The target is a DUF2267 domain-containing protein from Planctomycetota, or possibly one domain of it.

Target sequence: MTTVHHIDALDTTVQTTHQWLTDICHRMGWTDQHQAYHALRAVLHVLRDRLPVNEAAALGAQLPLLIRGIYYEGWHPAGKPLKFRTKGELLAHLAPEFRNDPSVDLEKVSQAVFDVVATHVSAGEVDSVIRCMPPAIRDLWA

Starting nanobody, numbered sequentially along the chain: QVQLQESGGGLVQAGGSLRLSCAASGSISSDSVPGWYRQAPGKQREFVAISYRGATHYAGSVKGRFTISRDNAKNTVYLQMNSLEPEDTAVYYCNVIQGPRSYWGQGTQVTVSA

Predicted complex (target, then binder):
Amino acid sequence: MTTVHHIDALDTTVQTTHQWLTDICHRMGWTDQHQAYHALRAVLHVLRDRLPVNEAAALGAQLPLLIRGIYYEGWHPAGKPLKFRTKGELLAHLAPEFRNDPSVDLEKVSQAVFDVVATHVSAGEVDSVIRCMPPAIRDLWA
Amino acid sequence: QVQLQESGGGLVQAGGSLRLSCAASGSISSDSVPGWYRQAPGKQREFVAISYRGATHYAGSVKGRFTISRDNAKNTVYLQMNSLEPEDTAVYYCNVIQGPRSYWGQGTQVTVSA
Repeated sequence: MTTVHHIDALDTTVQTTHQWLTDICHRMGWTDQHQAYHALRAVLHVLRDRLPVNEAAALGAQLPLLIRGIYYEGWHPAGKPLKFRTKGELLAHLAPEFRNDPSVDLEKVSQAVFDVVATHVSAGEVDSVIRCMPPAIRDLWA
Repeated sequence: QVQLQESGGGLVQAGGSLRLSCAASGSISSDSVPGWYRQAPGKQREFVAISYRGATHYAGSVKGRFTISRDNAKNTVYLQMNSLEPEDTAVYYCNVIQGPRSYWGQGTQVTVSA
């Protein structure tokens, strides 16, 4: 019998990613992990793009390995942060990712993803992220 | 540059209907996200509805009563408001997200009397 070599960090990051997706599904009442994956990616990208670049990098440093890869995918820091100041504007940046699923409550999915992030990064980092947001957007971190 | 102008607001009795219009003076790309927002006195501006390429999303408080639509030929976005309640009283704003840019109208007052 040949022992298969594996890298614990790779197995762990895949397992952690599935745990986050399962948590999102539970919070949303979803059974489809594909929905949770698209939600995670979409919400993380809008959050990343709204944060000052140094704060986006600080948050990224606390994300699990694979989720950090998802978070940085396609990032174009020039012209960031985006300058929207209202909750609805944040949700409007999400809408393209959910155009084929109009039943999704954009506010609820944003809150679900933010709650999962808040569970897994330090309280100090969560506080820093919230302080970067206009008051009208902070309600999503309730 | 996109300039937005709302119209169709006014005073209406509870249970009534209004249709708001938002005329855009500049070209709105198919990749834009038009929407409606509202602000009651002393409250934060609240999301009401957004539309992207035919897909629509609504705030829970208006779902089933309000309908967003657009007429690309007229470069106009609409909000059909049915079964209006006094709690719907607010200034209603049109907004369009286009890439990194956010464009706002000046607002139109909607007042729903008991």

All structures and binding changes are computed predictions for each variant, not measurements.

In the first trial, carrying G99→P, the nanobody is predicted to bind more weakly than the starting design, the initial reference. G99, in CDR3, only grazes target H93, and with proline there the complex cannot be modeled with confidence. Proline restricts the backbone and removes its amide hydrogen, either of which may disturb the loop. The mutation is dropped.

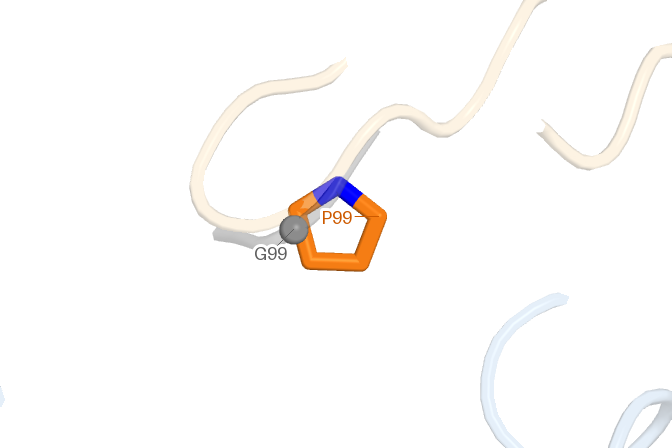
G99→P laid onto the reference pose, with no target residue near enough to draw; close-ups show old side chains in gray, new ones in orange and target residues in blue. Here and below, any dashes link polar atoms that lie close in one sampled model; a bond that most other predictions lack is treated as absent in the text.

In trial 2, Y52→F gives a large predicted gain in affinity. Both rings rest against target A95, P96 and R99 from CDR2, and elsewhere a hydrogen bond from binder S102 to target E89 disappears, so the contacts do not explain the gain. Possibly the largely nonpolar patch prefers a ring without a hydroxyl, which is costly to shield from water. This variant becomes the reference.

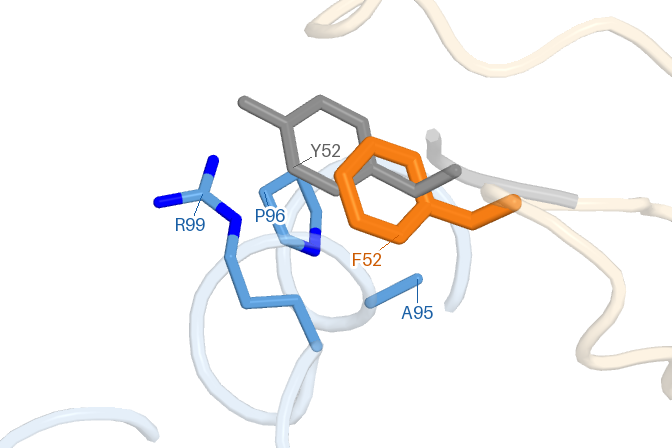
Y52→F with target A95, P96 and R99.

In trial 3, the predicted effect of R53→Q with P100→Y is a large reduction in binding. In the reference, R53 of CDR2 places a positive charge near target R99, while P100 of CDR3 brushes target L82 and H93. The variant has no reliable placement. Glutamine should relieve the repulsion, whereas tyrosine adds bulk and removes proline's constraint on the loop, but this trial cannot separate the two. Neither is kept.

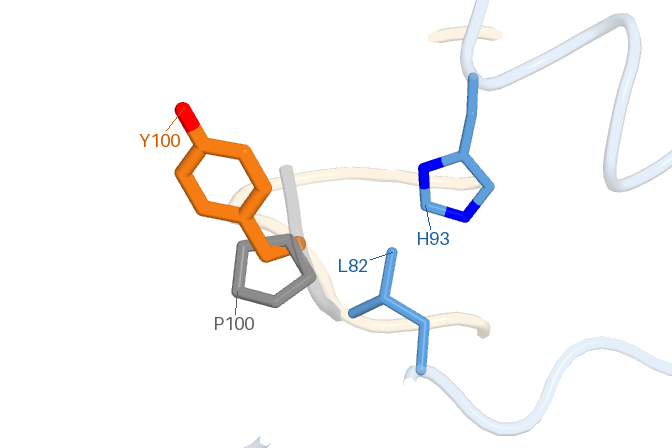
P100→Y with target L82 and H93.

In trial 4, the variant with I50→V and F52→K is predicted to fall far short of the reference. These CDR2 residues cover a continuous helical surface, I50 against target L91 and A92, and F52 against A95, P96 and R99. Valine shortens one side chain, and lysine replaces the ring with a positive charge beside target R99. Either could explain why the binding mode becomes uncertain, and both are discarded.

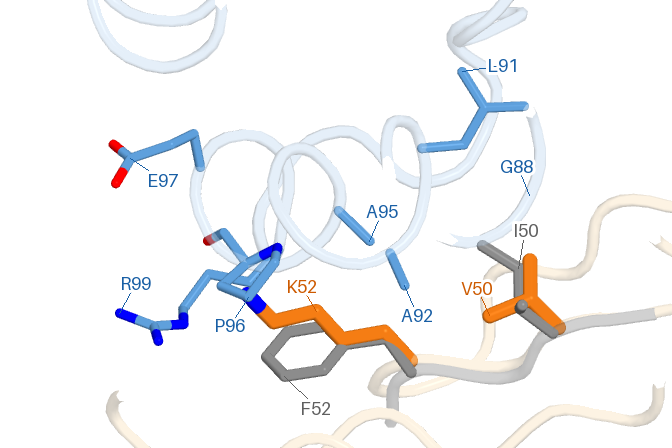
I50→V and F52→K laid onto the reference pose, with target residues including L91, A92, A95, P96 and R99.

In trial 5, the A55→V variant, modeled with the target, appears to be a much weaker binder. The methyl group of A55, in CDR2, sits against P102 in a target loop. With valine, no dependable complex emerges, which suggests that there is little room for a branched side chain. Alanine stays.

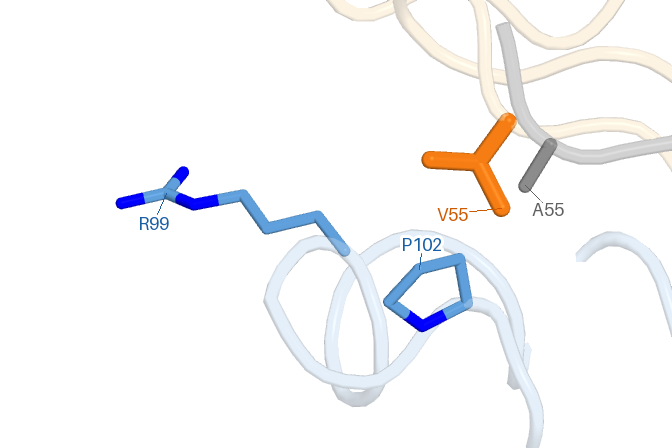
A55→V with target R99 and P102.

In trial 6, carrying V33→W and F52→L, the nanobody probably binds much more weakly than the reference. V33, in CDR1, lies against target A92 and P96, and F52 shares the contact with P96. Tryptophan may overfill the first site, and leucine lacks the flat face that phenylalanine offers at the second. The position of the nanobody is left unresolved, and the pair is rejected without either being singled out.

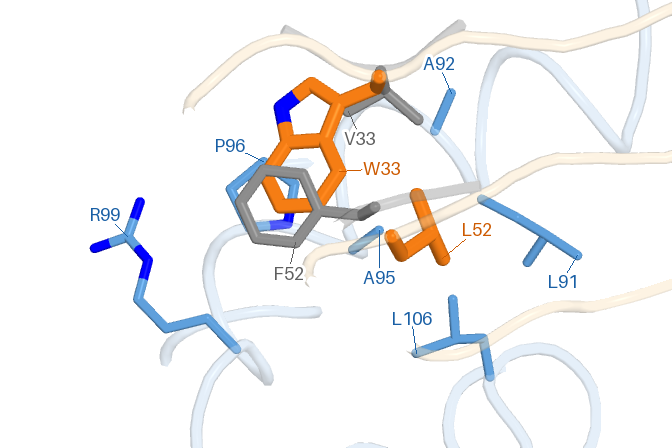
V33→W and F52→L laid onto the reference pose, with target residues including A92, A95, P96 and R99.

In trial 7, I97→P brings a large predicted loss of affinity. I97, in CDR3, spans E89, A92 and H93 on the target helix, and the variant cannot be placed with any certainty. Proline probably gives up much of that coverage and may also distort the start of the loop. Isoleucine is retained.

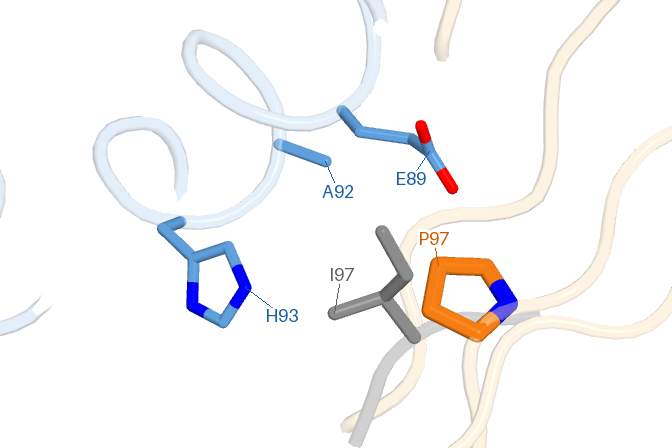
I97→P with target E89, A92 and H93.

In trial 8, the computed effect of F52→I alone is a large reduction in binding. The ring that covers target A95, P96 and R99 gives way to a smaller, branched side chain, and the modeled complex becomes unreliable. Since isoleucine is also nonpolar, the site appears to depend on shape as well as hydrophobicity. The reference is unchanged.

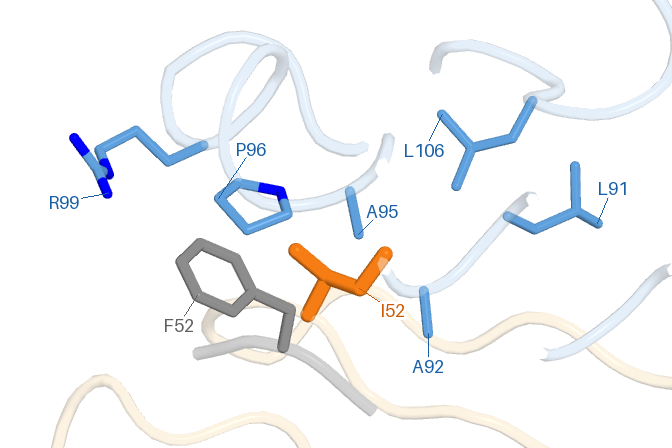
F52→I laid onto the reference pose, with target residues including A95, P96 and R99.

In trial 9, the V33→I variant is predicted to underperform the reference by a wide margin. Isoleucine adds just one carbon to the side chain facing target A92 and P96, yet no clear binding mode remains. A tight fit around valine would account for this and is consistent with the tryptophan trial. Valine is kept.

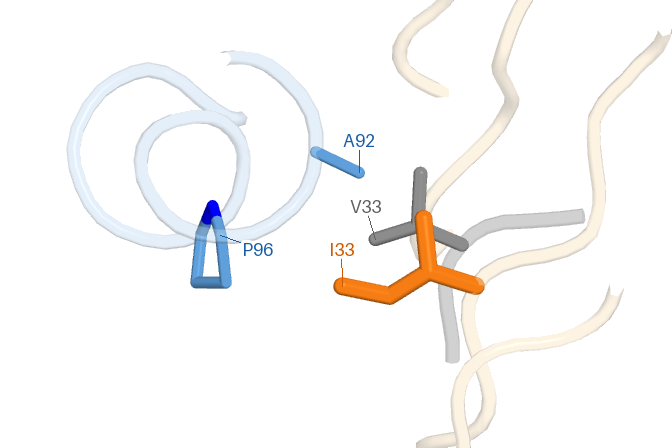
V33→I with target A92 and P96.

In trial 10, the model with F52→L and G99→S indicates a much weaker binder. F52 again loses the ring that meets target A95, P96 and R99. Binder G99 makes a backbone hydrogen bond to target H93 in this reference, and serine may disfavor the conformation that allows it. The variant's contacts are too uncertain to assign a cause, and both mutations are dropped.

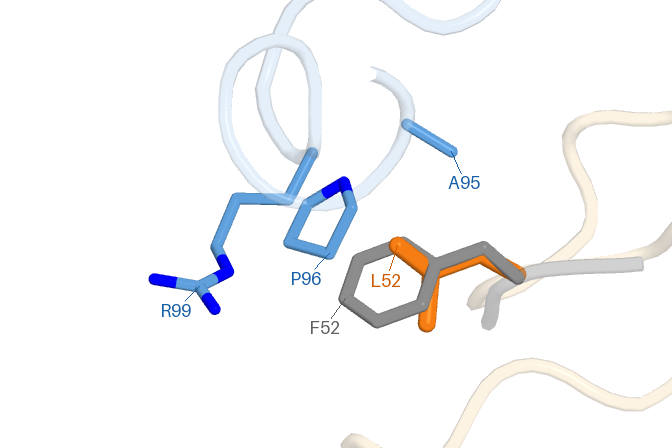
F52→L laid onto the reference pose, with target A95, P96 and R99.

In trial 11, carrying V33→L and G99→S, the nanobody is expected to bind far less well than the reference. Leucine enlarges the side chain against target A92 and P96, while serine again alters the residue bonded to target H93. No trustworthy complex results, and the pair is set aside. Every larger residue tried at binder position 33 accompanies a loss, although only isoleucine is tested alone.

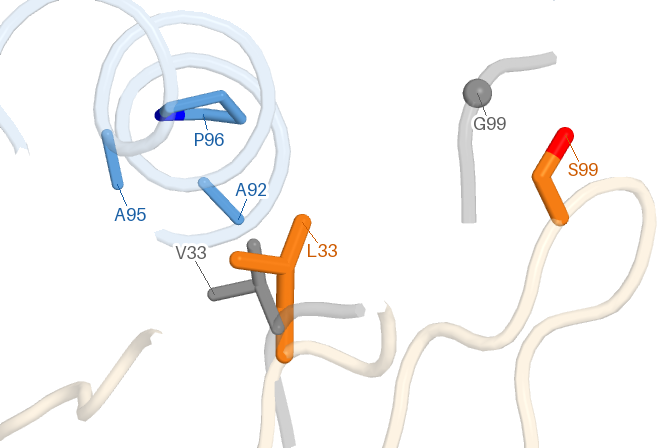
V33→L and G99→S with target A92, A95 and P96.

In trial 12, R53→Q with T56→A yields a predicted gain in affinity. Neutral Q53 lightly touches target R99, where R53 held a like charge. Position 56, also in CDR2, has no persistent target contact as either threonine or alanine. Relief of repulsion is a plausible explanation and would point to P100→Y as the liability in trial 3, but R53→Q is never tested alone. Both mutations enter the reference.

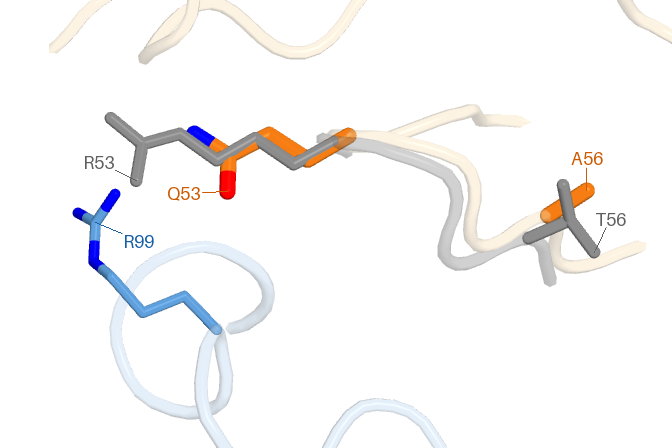
R53→Q and T56→A with target R99.

In trial 13, the predicted effect of H57→W is an improvement in binding. In the reference, this CDR2 histidine contacts only target L106. Tryptophan reaches A95, F98, R99, P102 and L106, and hydrogen-bonds to the target backbone at P102 and V104. The indole seems well matched to this site, combining a broad nonpolar face with a hydrogen-bond donor.

Other contacts shift as well. Binder A55 now meets target R99, and binder S102 and W104 gain hydrogen bonds to target E89. Binder D31 loses a salt bridge to target R99, and binder Y37 loses packing against target T86 and E89. The variant becomes the reference.

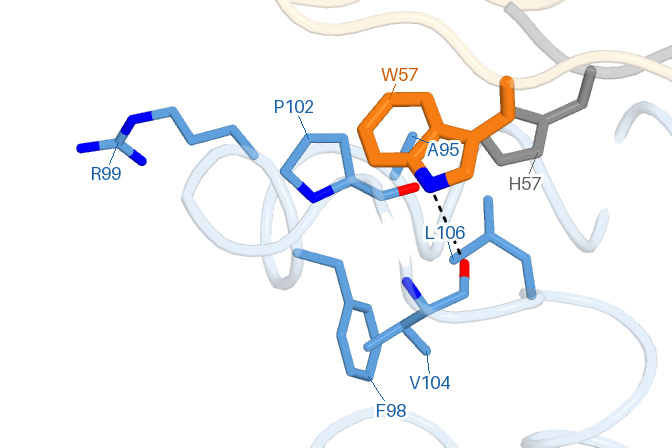
H57→W with target A95, F98, R99, P102, V104 and L106.

In trial 14, the variant with F52→I and S102→T is predicted to underperform the reference. This time I52 has a defined position against target A95, P96 and R99, where F52 contacts the last two, but binder W57 loses its contact with R99. In CDR3, T102 only skims target E89, to which S102 was hydrogen-bonded. The bond from framework W104 to E89 also goes, while binder F47 gains contact with target G88. Either mutation could contribute, and neither is carried forward.

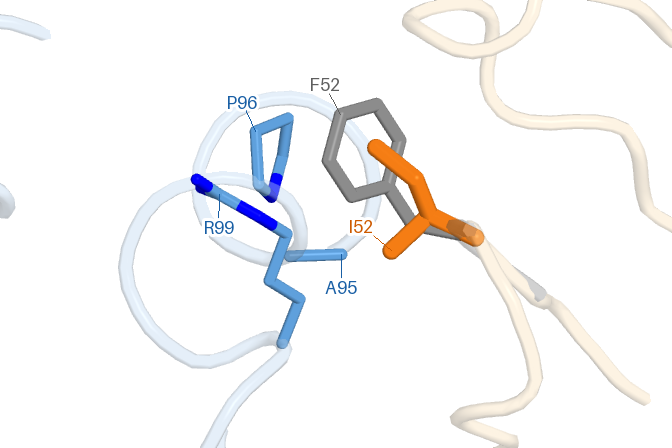
F52→I with target A95, P96 and R99.

In trial 15, the modeled S102→I variant appears to bind more weakly than the reference. Isoleucine has no hydroxyl to offer target E89 and lies against target F84 instead. Binder W104 again loses its bond to E89, and binder F47 again meets target G88. The new packing apparently does not compensate for the lost polar contacts, so serine stays.

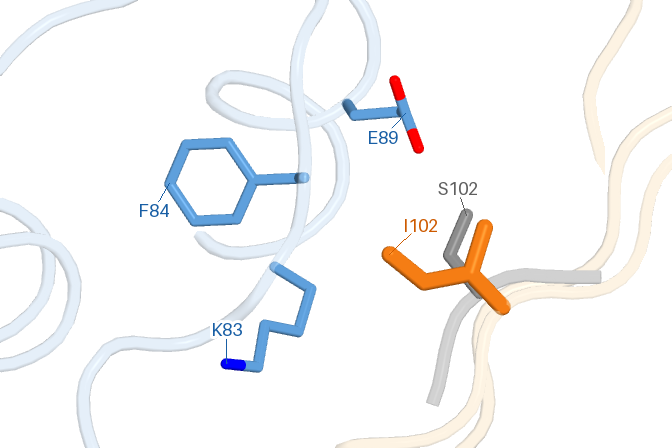
S102→I with target K83, F84 and E89.

The best design overall is that of trial 13, which carries Y52→F, R53→Q, T56→A and H57→W. It is predicted to bind far better than the starting nanobody, and its interface is modeled with confidence.

Final sequence: QVQLQESGGGLVQAGGSLRLSCAASGSISSDSVPGWYRQAPGKQREFVAISFQGAAWYAGSVKGRFTISRDNAKNTVYLQMNSLEPEDTAVYYCNVIQGPRSYWGQGTQVTVSA

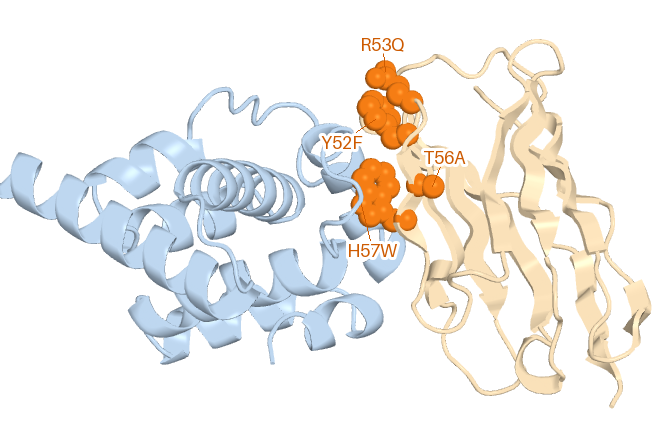
The final complex, with the target in pale blue, the binder in pale orange and side chains that differ from the start as orange spheres.

The predictions favor a close nonpolar fit along the target helix, with binder V33 on A92 and P96, I50 on L91 and A92, and I97 on E89, A92 and H93. Phenylalanine is preferred at binder position 52, against target P96 and R99. Tryptophan is preferred at 57, where it covers the surface from target A95 to L106 and bonds to the loop backbone. Beside target R99, the favored design has a small A55 and a neutral Q53, which hydrogen-bonds to that arginine in the final model. At the other end of the site, binder S102 and W104 hydrogen-bond to target E89, and framework Y37 to the backbone of target G88 and E89.

The predictions disfavor extra bulk at binder positions 33 and 55, loss of the ring at 52, proline at 97 or 99, and isoleucine at 102. Less directly, they also argue against threonine at 102 and against positive charge near target R99.